# Substitutions in a minibinder against a transcriptional antiterminator

The surface covered by this binder lay across one face of a helix and the neighbouring strands of a transcriptional antiterminator from Gammaproteobacteria. Leucine, alanine, threonine and phenylalanine side chains gave the helix a largely nonpolar patch, with acidic residues beside it and on the strands. The binder, a 94-residue miniprotein, met this surface with its first and fourth helices.

Target sequence: MTNNYQPIDCSAHDILLEVATFQRTVEIVFRDEAGQIQAFHDRIRDVFTRAGEEFLLLGRGQLIRLDHLILVDGKPVTQGGKVSA

Starting binder sequence: SEFKERRVRRQIRVKERYREELLRKRREAKYYDEELEKNIEETEKIIEFLKDVLEEIERGEVDARKVLREVREQFPGTRLGRYLLKFLRWLFRQ

The two are predicted to dock like this:
Amino acid sequence: MTNNYQPIDCSAHDILLEVATFQRTVEIVFRDEAGQIQAFHDRIRDVFTRAGEEFLLLGRGQLIRLDHLILVDGKPVTQGGKVSA
Amino acid sequence: SEFKERRVRRQIRVKERYREELLRKRREAKYYDEELEKNIEETEKIIEFLKDVLEEIERGEVDARKVLREVREQFPGTRLGRYLLKFLRWLFRQ
Repeated sequence: MTNNYQPIDCSAHDILLEVATFQRTVEIVFRDEAGQIQAFHDRIRDVFTRAGEEFLLLGRGQLIRLDHLILVDGKPVTQGGKVSA
Repeated sequence: SEFKERRVRRQIRVKERYREELLRKRREAKYYDEELEKNIEETEKIIEFLKDVLEEIERGEVDARKVLREVREQFPGTRLGRYLLKFLRWLFRQ
């Protein structure tokens, strides 16, 4: 099995950093480690880089690798393996 | 450079809105909050730094290496400093 990290798009990155700056509670949709889609309303407490991978720290203390994010604040972050359009 | 100017102006507006939010929290606070005061001070410094960068871009005089060095010196290790550095690294690679 591979854990290849894929950097997210620059415009999505800007959205994440803005949300993280304000510490607003927003909808965060992501694919968990079991492959299930999860959706929380929470704040982005921090965005950081560790060993070449970027992570989102939720207000509840959960870490999400950025390439597992689907939507933040109603805006797409990754395609989730689907073709855009 | 019109692109860079627009993106820096957007960042200034984002930081100015954040500053307004922090000031509202300060008005509502019952007690002195040292972390809040540090956040306000840092946000104000970032705004002034970005305005300086914008002027340099407008004049065609920006030195990317100097700007990035100054960010690391003035805003070491803070959350907002890390976000500022990420933004400027991205900006100067465009």

All structures and outcomes here were predicted by a structural model and, though plausible, have not been verified by experiment.

In the starting design, binder helix 1 ran past target Asp14, Glu18, Thr21 and Phe22, while binder helix 4 touched both the target helix and the strand residues Asp46, Val47, Thr49 and Glu54. Each step made one substitution in the incumbent, meaning the best binder design up to that point.

## Step 1: Tyr18Ile

Tyr18Ile, in binder helix 1, was predicted to be strongly deleterious. The tyrosine had rested against target Thr21 and Phe22. The variant could not be placed on the target with confidence, so its contacts were unknown, but a short, branched side chain may have been unable to cover the same surface as a broad ring. The starting design remained the incumbent.

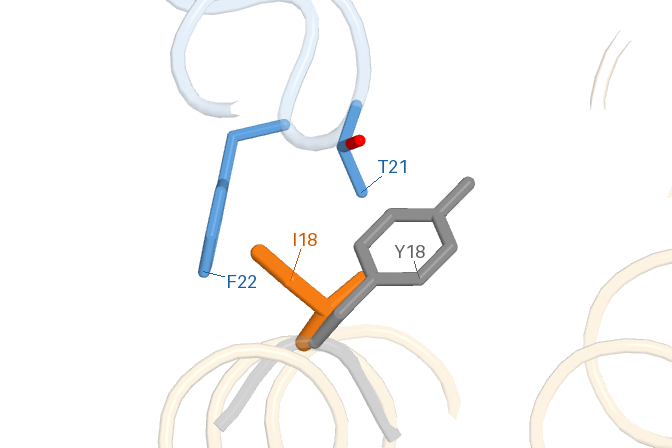
Tyr18Ile laid onto the starting pose, with the old side chain in gray, the new one in orange, and target Thr21 and Phe22 in blue. Only one of the repeated predictions is pictured each time, with dashes for its possible hydrogen bonds; the description keeps to bonds found in a majority of the models.

## Step 2: Tyr83Ile

In binder helix 4, Tyr83Ile was predicted to be strongly beneficial. The tyrosine had touched target Leu17, Ala20 and Val47 and formed hydrogen bonds to Asp46 and the Val47 backbone. Isoleucine kept only the nonpolar contacts with Leu17 and Ala20.

The surroundings also changed. Binder Lys15 now lay against target Thr21 and hydrogen-bonded to it, and binder Arg79 gained a bond to the Thr21 backbone. Binder Leu80 left Thr21, while binder Lys86 lost its packing against target His13 and its bond to Thr49. The smaller side chain may have let the binder settle more favorably against the target helix, outweighing the lost hydrogen bonds. This variant became the incumbent.

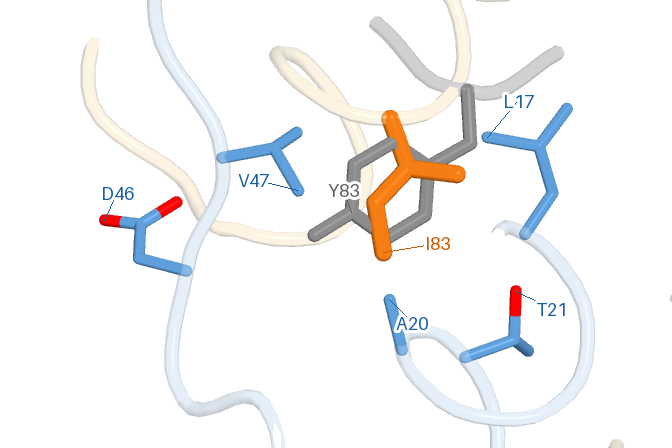
Tyr83Ile with target Leu17, Ala20, Thr21, Asp46 and Val47.

## Step 3: Arg79Leu

The prediction for Arg79Leu, in helix 4, was deleterious. Arginine had donated hydrogen bonds to the backbone of target Ala20 and Thr21 and leaned against Gln23. Leucine, whose side chain has no donor, kept only the Gln23 contact. Binder Val14 gained contact with target Thr21, but binder Arg82 and Lys86 lost their packing against target Val47 and Leu17, respectively. The likely cost was giving up the backbone bonds without finding a new partner for this side chain. Arg79 was retained.

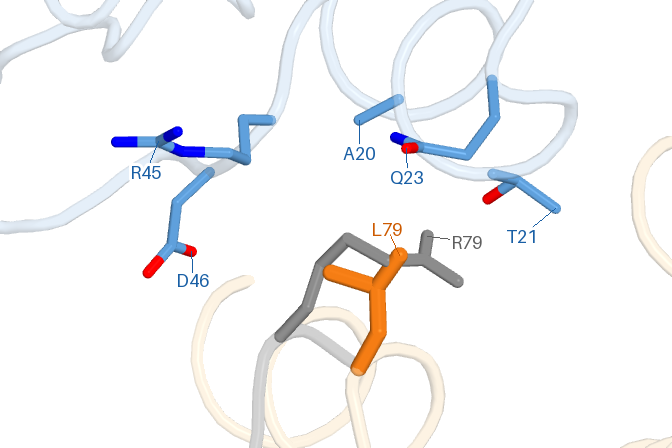
Arg79Leu with target Ala20, Thr21, Gln23, Arg45 and Asp46.

## Step 4: Lys86Phe

Lys86Phe, further along helix 4, was predicted to be beneficial. Lysine had formed a salt bridge with target Glu54 and a hydrogen bond to His13, and had touched Leu17 and Val47. Phenylalanine gave up the polar bonds and nestled among all of those residues, reaching target Phe48 as well.

Binder Gln11 gained contact with target Leu17, and binder Val14 with target Thr21, while binder Arg82 and Ile83 lost their packing against target Val47 and Leu17, respectively. This partly nonpolar site may have preferred an uncharged occupant, since a salt bridge does not always repay the cost of stripping water from a charge. The incumbent now carried Tyr83Ile + Lys86Phe.

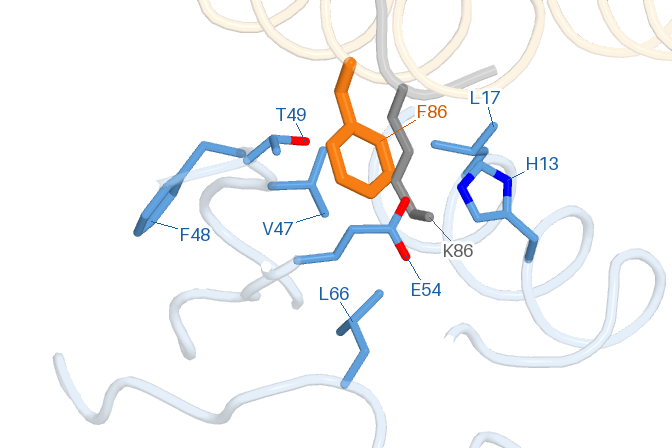
Lys86Phe among target His13, Leu17, Val47, Phe48 and Glu54.

## Step 5: Tyr18Thr

A strongly deleterious effect was predicted for Tyr18Thr in helix 1. Threonine still touched target Thr21 and Phe22, as tyrosine had, so the contact partners alone did not explain the result. A small side chain can reach the same neighbours while burying much less of their surface, which may have happened here. The incumbent stood.

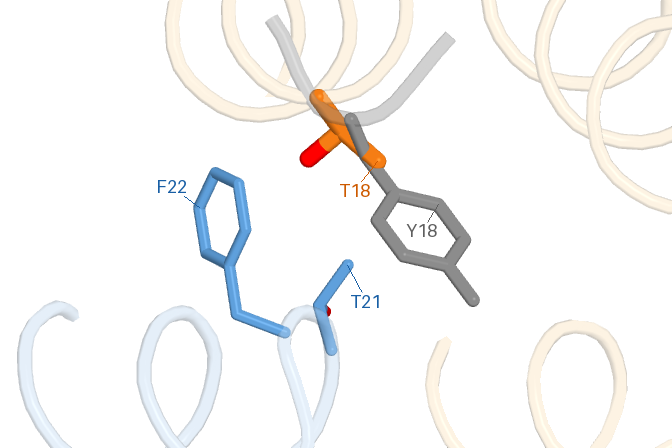
Tyr18Thr beside target Thr21 and Phe22.

## Step 6: Val14Arg

Val14Arg, in helix 1, was predicted to be highly deleterious. Valine had fitted against target Glu18 and Thr21, and no reliable arrangement of the complex emerged with arginine. Although the nearby glutamate offered an opposite charge, there may have been too little room for so long a side chain. Val14 stayed.

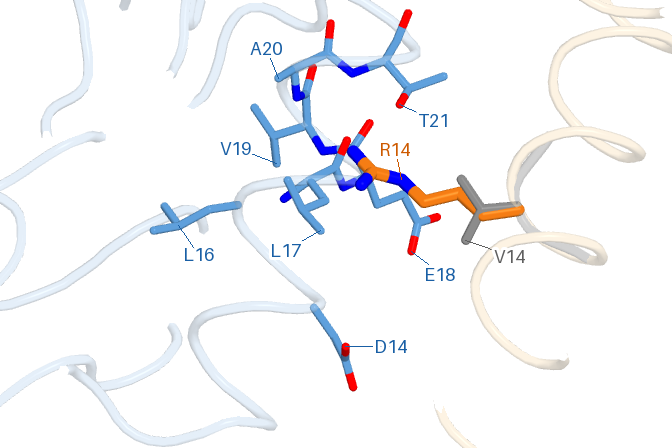
Val14Arg laid onto the incumbent's pose, near target Asp14, Leu17, Glu18 and Thr21.

## Step 7: Arg93Ser

Near the end of helix 4, Arg93Ser was predicted to be neutral. Arginine had formed a salt bridge with target Glu54, whereas serine made no lasting contact with the target. Ion pairs at the rim of an interface compete with water and often contribute little, as seemed to be the case here. The substitution was not carried forward.

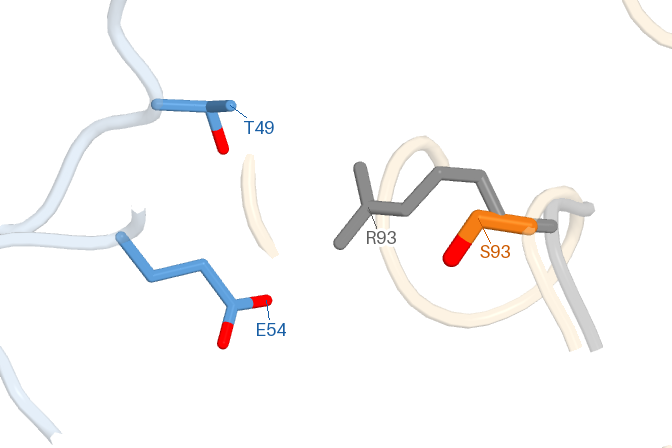
Arg93Ser with target Thr49 and Glu54.

## Step 8: Tyr18Ile

Made this time on the Tyr83Ile + Lys86Phe incumbent, Tyr18Ile was predicted to be strongly deleterious. Isoleucine kept the contact with target Phe22 but no longer reached Thr21, and binder Lys15 lost both its hydrogen bond and its packing with that threonine. A new contact between binder Arg17 and target Phe22 did not compensate. The tyrosine appeared to help seat this part of helix 1, and it was kept.

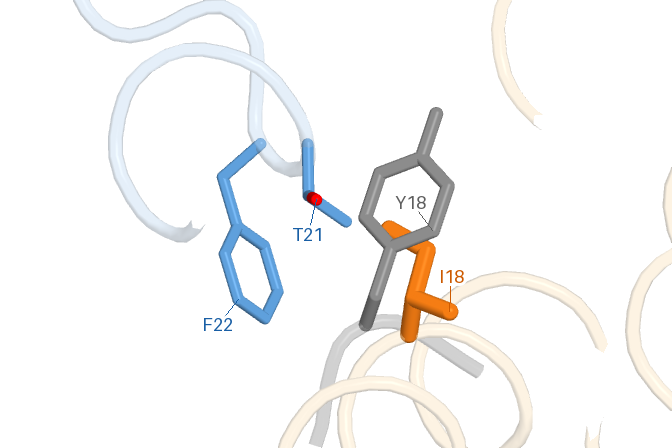
Tyr18Ile next to target Thr21 and Phe22.

## Step 9: Arg79Met

Arg79Met came out as neutral in the prediction. The arginine's bonds to the backbone of target Ala20 and Thr21 disappeared, along with its Gln23 contact, and methionine lay instead against Arg45 and Asp46 on the target strand. The backbone bonds were thus apparently replaceable. Unlike leucine, this longer, flexible side chain found other partners, which may have offset the loss. The incumbent was unchanged.

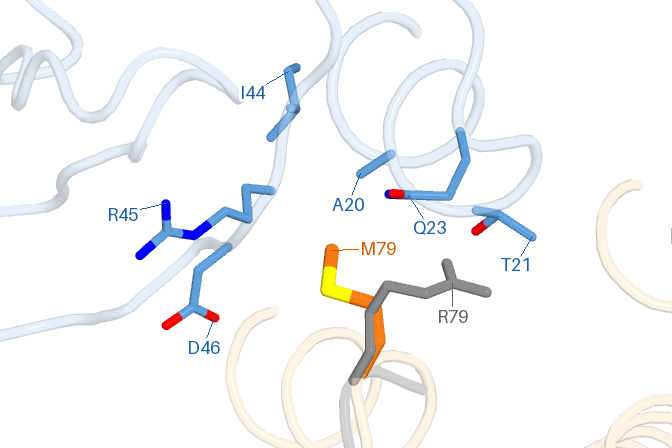
Arg79Met with target Ala20, Thr21, Gln23, Arg45 and Asp46.

## Step 10: Phe86Thr

The predicted effect of Phe86Thr was neutral. Threonine lost the ring's contacts with target His13, Leu17 and Phe48, kept those with Val47 and Glu54, and added a hydrogen bond to the Val47 backbone. Binder Ile83 regained target Leu17, binder Arg89 met target Thr49, and binder Arg93 bonded to the backbone of target Gly52.

An aromatic ring therefore did not seem essential, and the earlier gain at this position may have owed something to removing the lysine's charge. Phe86 remained in the incumbent.

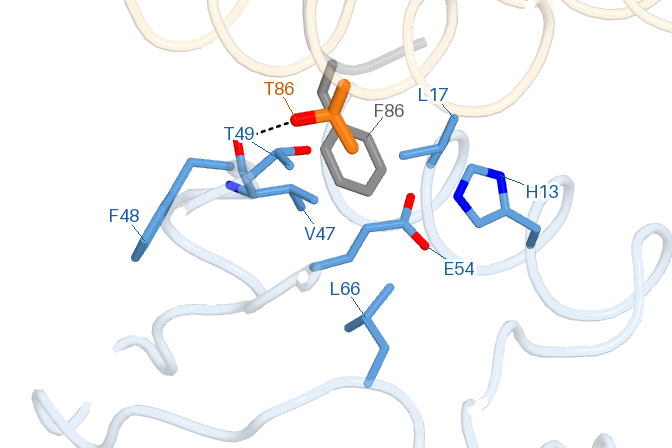
Phe86Thr among target His13, Leu17, Val47, Phe48, Thr49 and Glu54.

## Step 11: Arg82Gln

Arg82Gln, in helix 4, was predicted to make no appreciable difference. Arginine had lain against target Asp46 in a salt bridge, while glutamine only grazed Asp46 and Val47. This ion pair, too, seemed dispensable when removed alone. The incumbent kept Arg82.

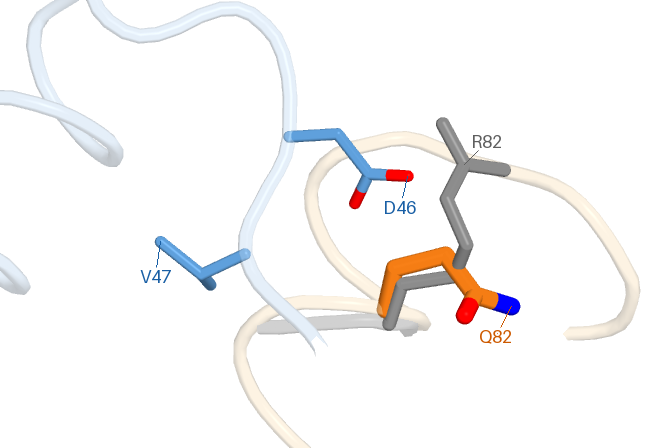
Arg82Gln beside target Asp46 and Val47.

## Step 12: Trp90Leu

Late in helix 4, Trp90Leu was predicted to be deleterious. Tryptophan had spanned target Cys10 and His13, but leucine reached only His13. Target Leu17 also exchanged its contact with binder Gln11 for one with binder Ile83. Leucine preserved the nonpolar character but probably lacked the breadth to cover this end of the target helix. The variant was set aside.

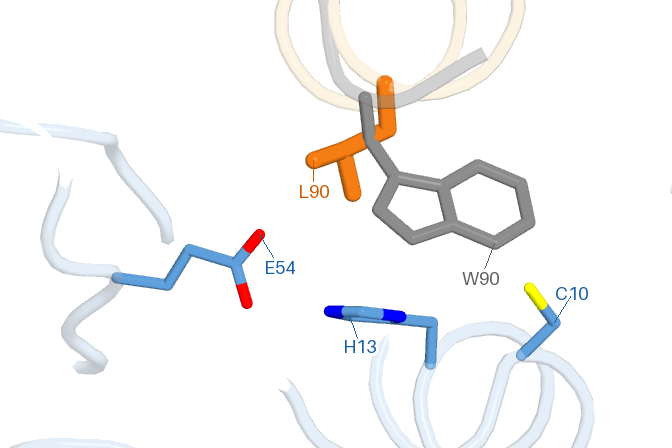
Trp90Leu with target Cys10, His13 and Glu54.

## Step 13: Arg9Glu

Arg9Glu, a charge reversal in helix 1, was predicted to be neutral. Neither side chain made persistent contact with the target, which probably explained why an added negative charge was tolerated despite the acidic binding site. The incumbent stayed as it was.

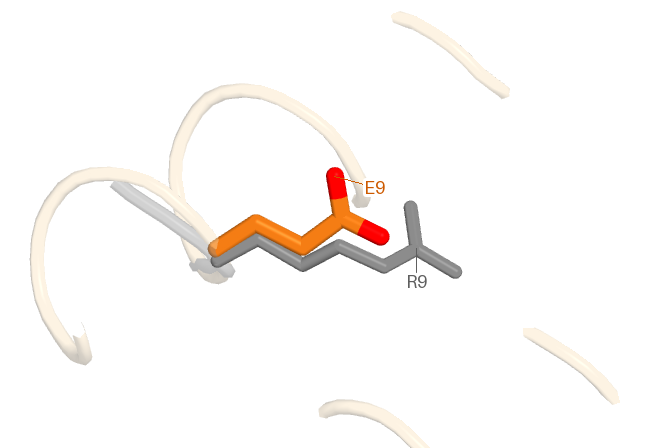
Arg9Glu on the binder, with no target residue near enough to be drawn.

## Step 14: Arg10Leu

For Arg10Leu, the next position in helix 1, the prediction was neutral. Arginine had both touched target Asp14 and formed a salt bridge with it, and leucine preserved only the touch. Binder Arg7 also paired with Asp14 in the incumbent, perhaps making the charge at position 10 redundant. The leucine was not adopted.

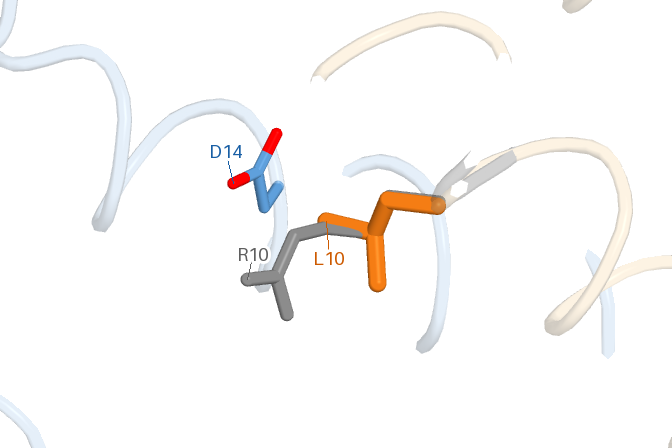
Arg10Leu beside target Asp14.

## Step 15: Trp90Tyr

Trp90Tyr was predicted to be neutral. Tyrosine maintained the contacts with target Cys10 and His13 and added hydrogen bonds to the backbone of Ile8 and Cys10, while binder Phe86 gained contact with target Leu66. Set beside the leucine variant, this suggested that coverage by an aromatic ring mattered, whereas the new hydrogen bonds may merely have replaced bonds to water. Trp90 was retained.

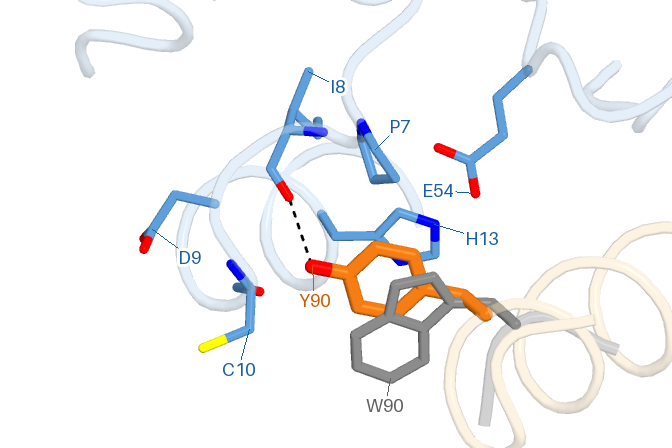
Trp90Tyr with target Pro7, Ile8, Asp9, Cys10, His13 and Glu54.

## Step 16: Glu21Phe

In helix 1, Glu21Phe had a neutral predicted effect. Both the glutamate and the phenylalanine rested against target Phe22. Pairing aromatic rings can be favorable, but this position may have been too exposed to bury much additional surface. The incumbent held.

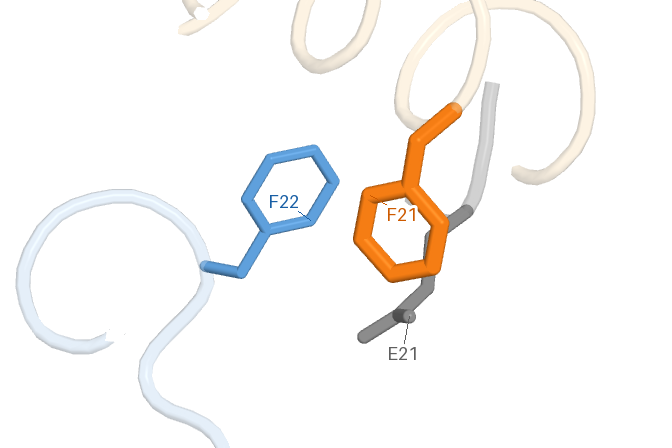
Glu21Phe next to target Phe22.

## Step 17: Arg79Glu

Reversing a charge in helix 4 with Arg79Glu was predicted to be neutral. Glutamate could not donate the arginine's hydrogen bonds to the backbone of target Ala20 and Thr21, but it bonded to Gln23 and formed a salt bridge with target Arg43. Binder Leu80 also regained contact with target Thr21. As with methionine, new partners seemed to balance those lost. Arg79 stayed in place.

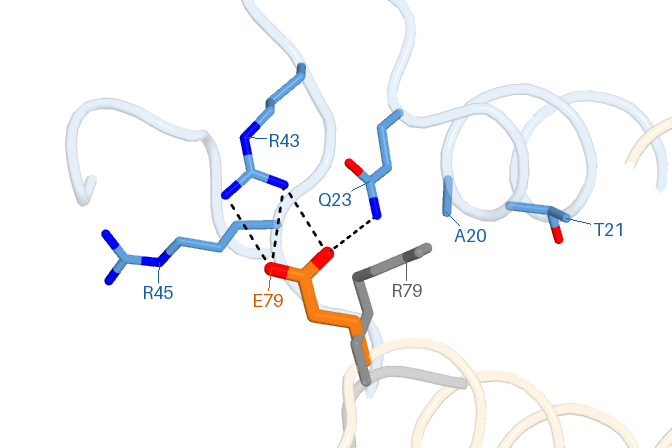
Arg79Glu with target Ala20, Thr21, Gln23, Arg43 and Arg45.

## Step 18: Arg93Lys

Arg93Lys was predicted to be neutral. Lysine kept the positive charge but lost the salt bridge to target Glu54, only brushing Thr49 and Gly52. Like the serine variant, it suggested that little depended on this end of helix 4. The incumbent was not replaced.

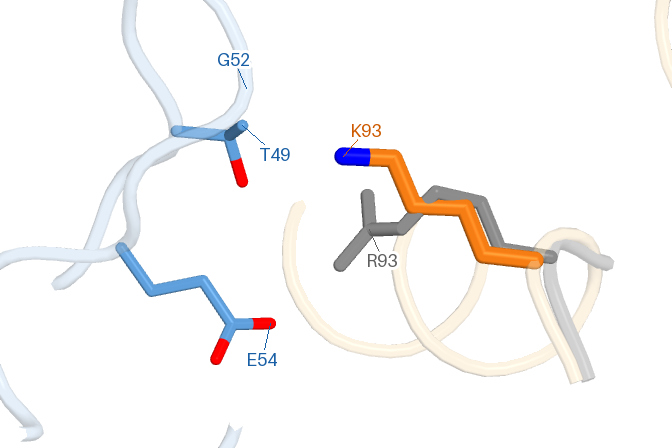
Arg93Lys with target Thr49, Gly52 and Glu54.

## The final design: Tyr83Ile + Lys86Phe

The best design overall carried Tyr83Ile + Lys86Phe, a combination predicted to be strongly beneficial relative to the start.

Final binder sequence: SEFKERRVRRQIRVKERYREELLRKRREAKYYDEELEKNIEETEKIIEFLKDVLEEIERGEVDARKVLREVREQFPGTRLGRILLFFLRWLFRQ

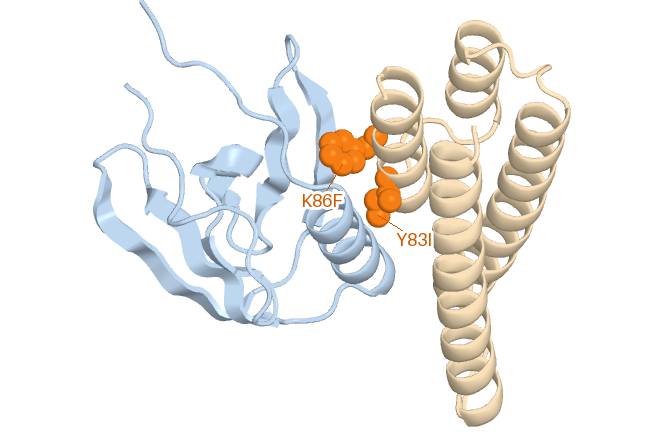
The whole final complex, with the target in pale blue, the binder in pale orange, and the side chains from Tyr83Ile + Lys86Phe as orange spheres.

## What this target wanted from a binder

The predictions favored close, well-sized coverage of the target helix from Cys10 to Phe22. On binder helix 1, that meant tyrosine at position 18 against target Thr21 and Phe22, and a compact valine at 14 against target Glu18 and Thr21. On binder helix 4, they favored isoleucine over tyrosine at 83, facing target Ala20, an uncharged phenylalanine or threonine at 86, beside target Val47, and tryptophan or tyrosine at 90, across target Cys10 and His13.

Binder position 79 accepted arginine, methionine or glutamate, each with its own partners. Positions 9, 10, 21, 82 and 93 tolerated the substitutions tried, even where a salt bridge was lost, although those changes were never combined.

The choices to avoid in the binder, according to the predictions, were isoleucine or threonine at 18, arginine at 14, tyrosine at 83, lysine at 86, and leucine at 79 or 90. Across this surface, side-chain fit appeared to matter more than extra hydrogen bonds or charge pairs.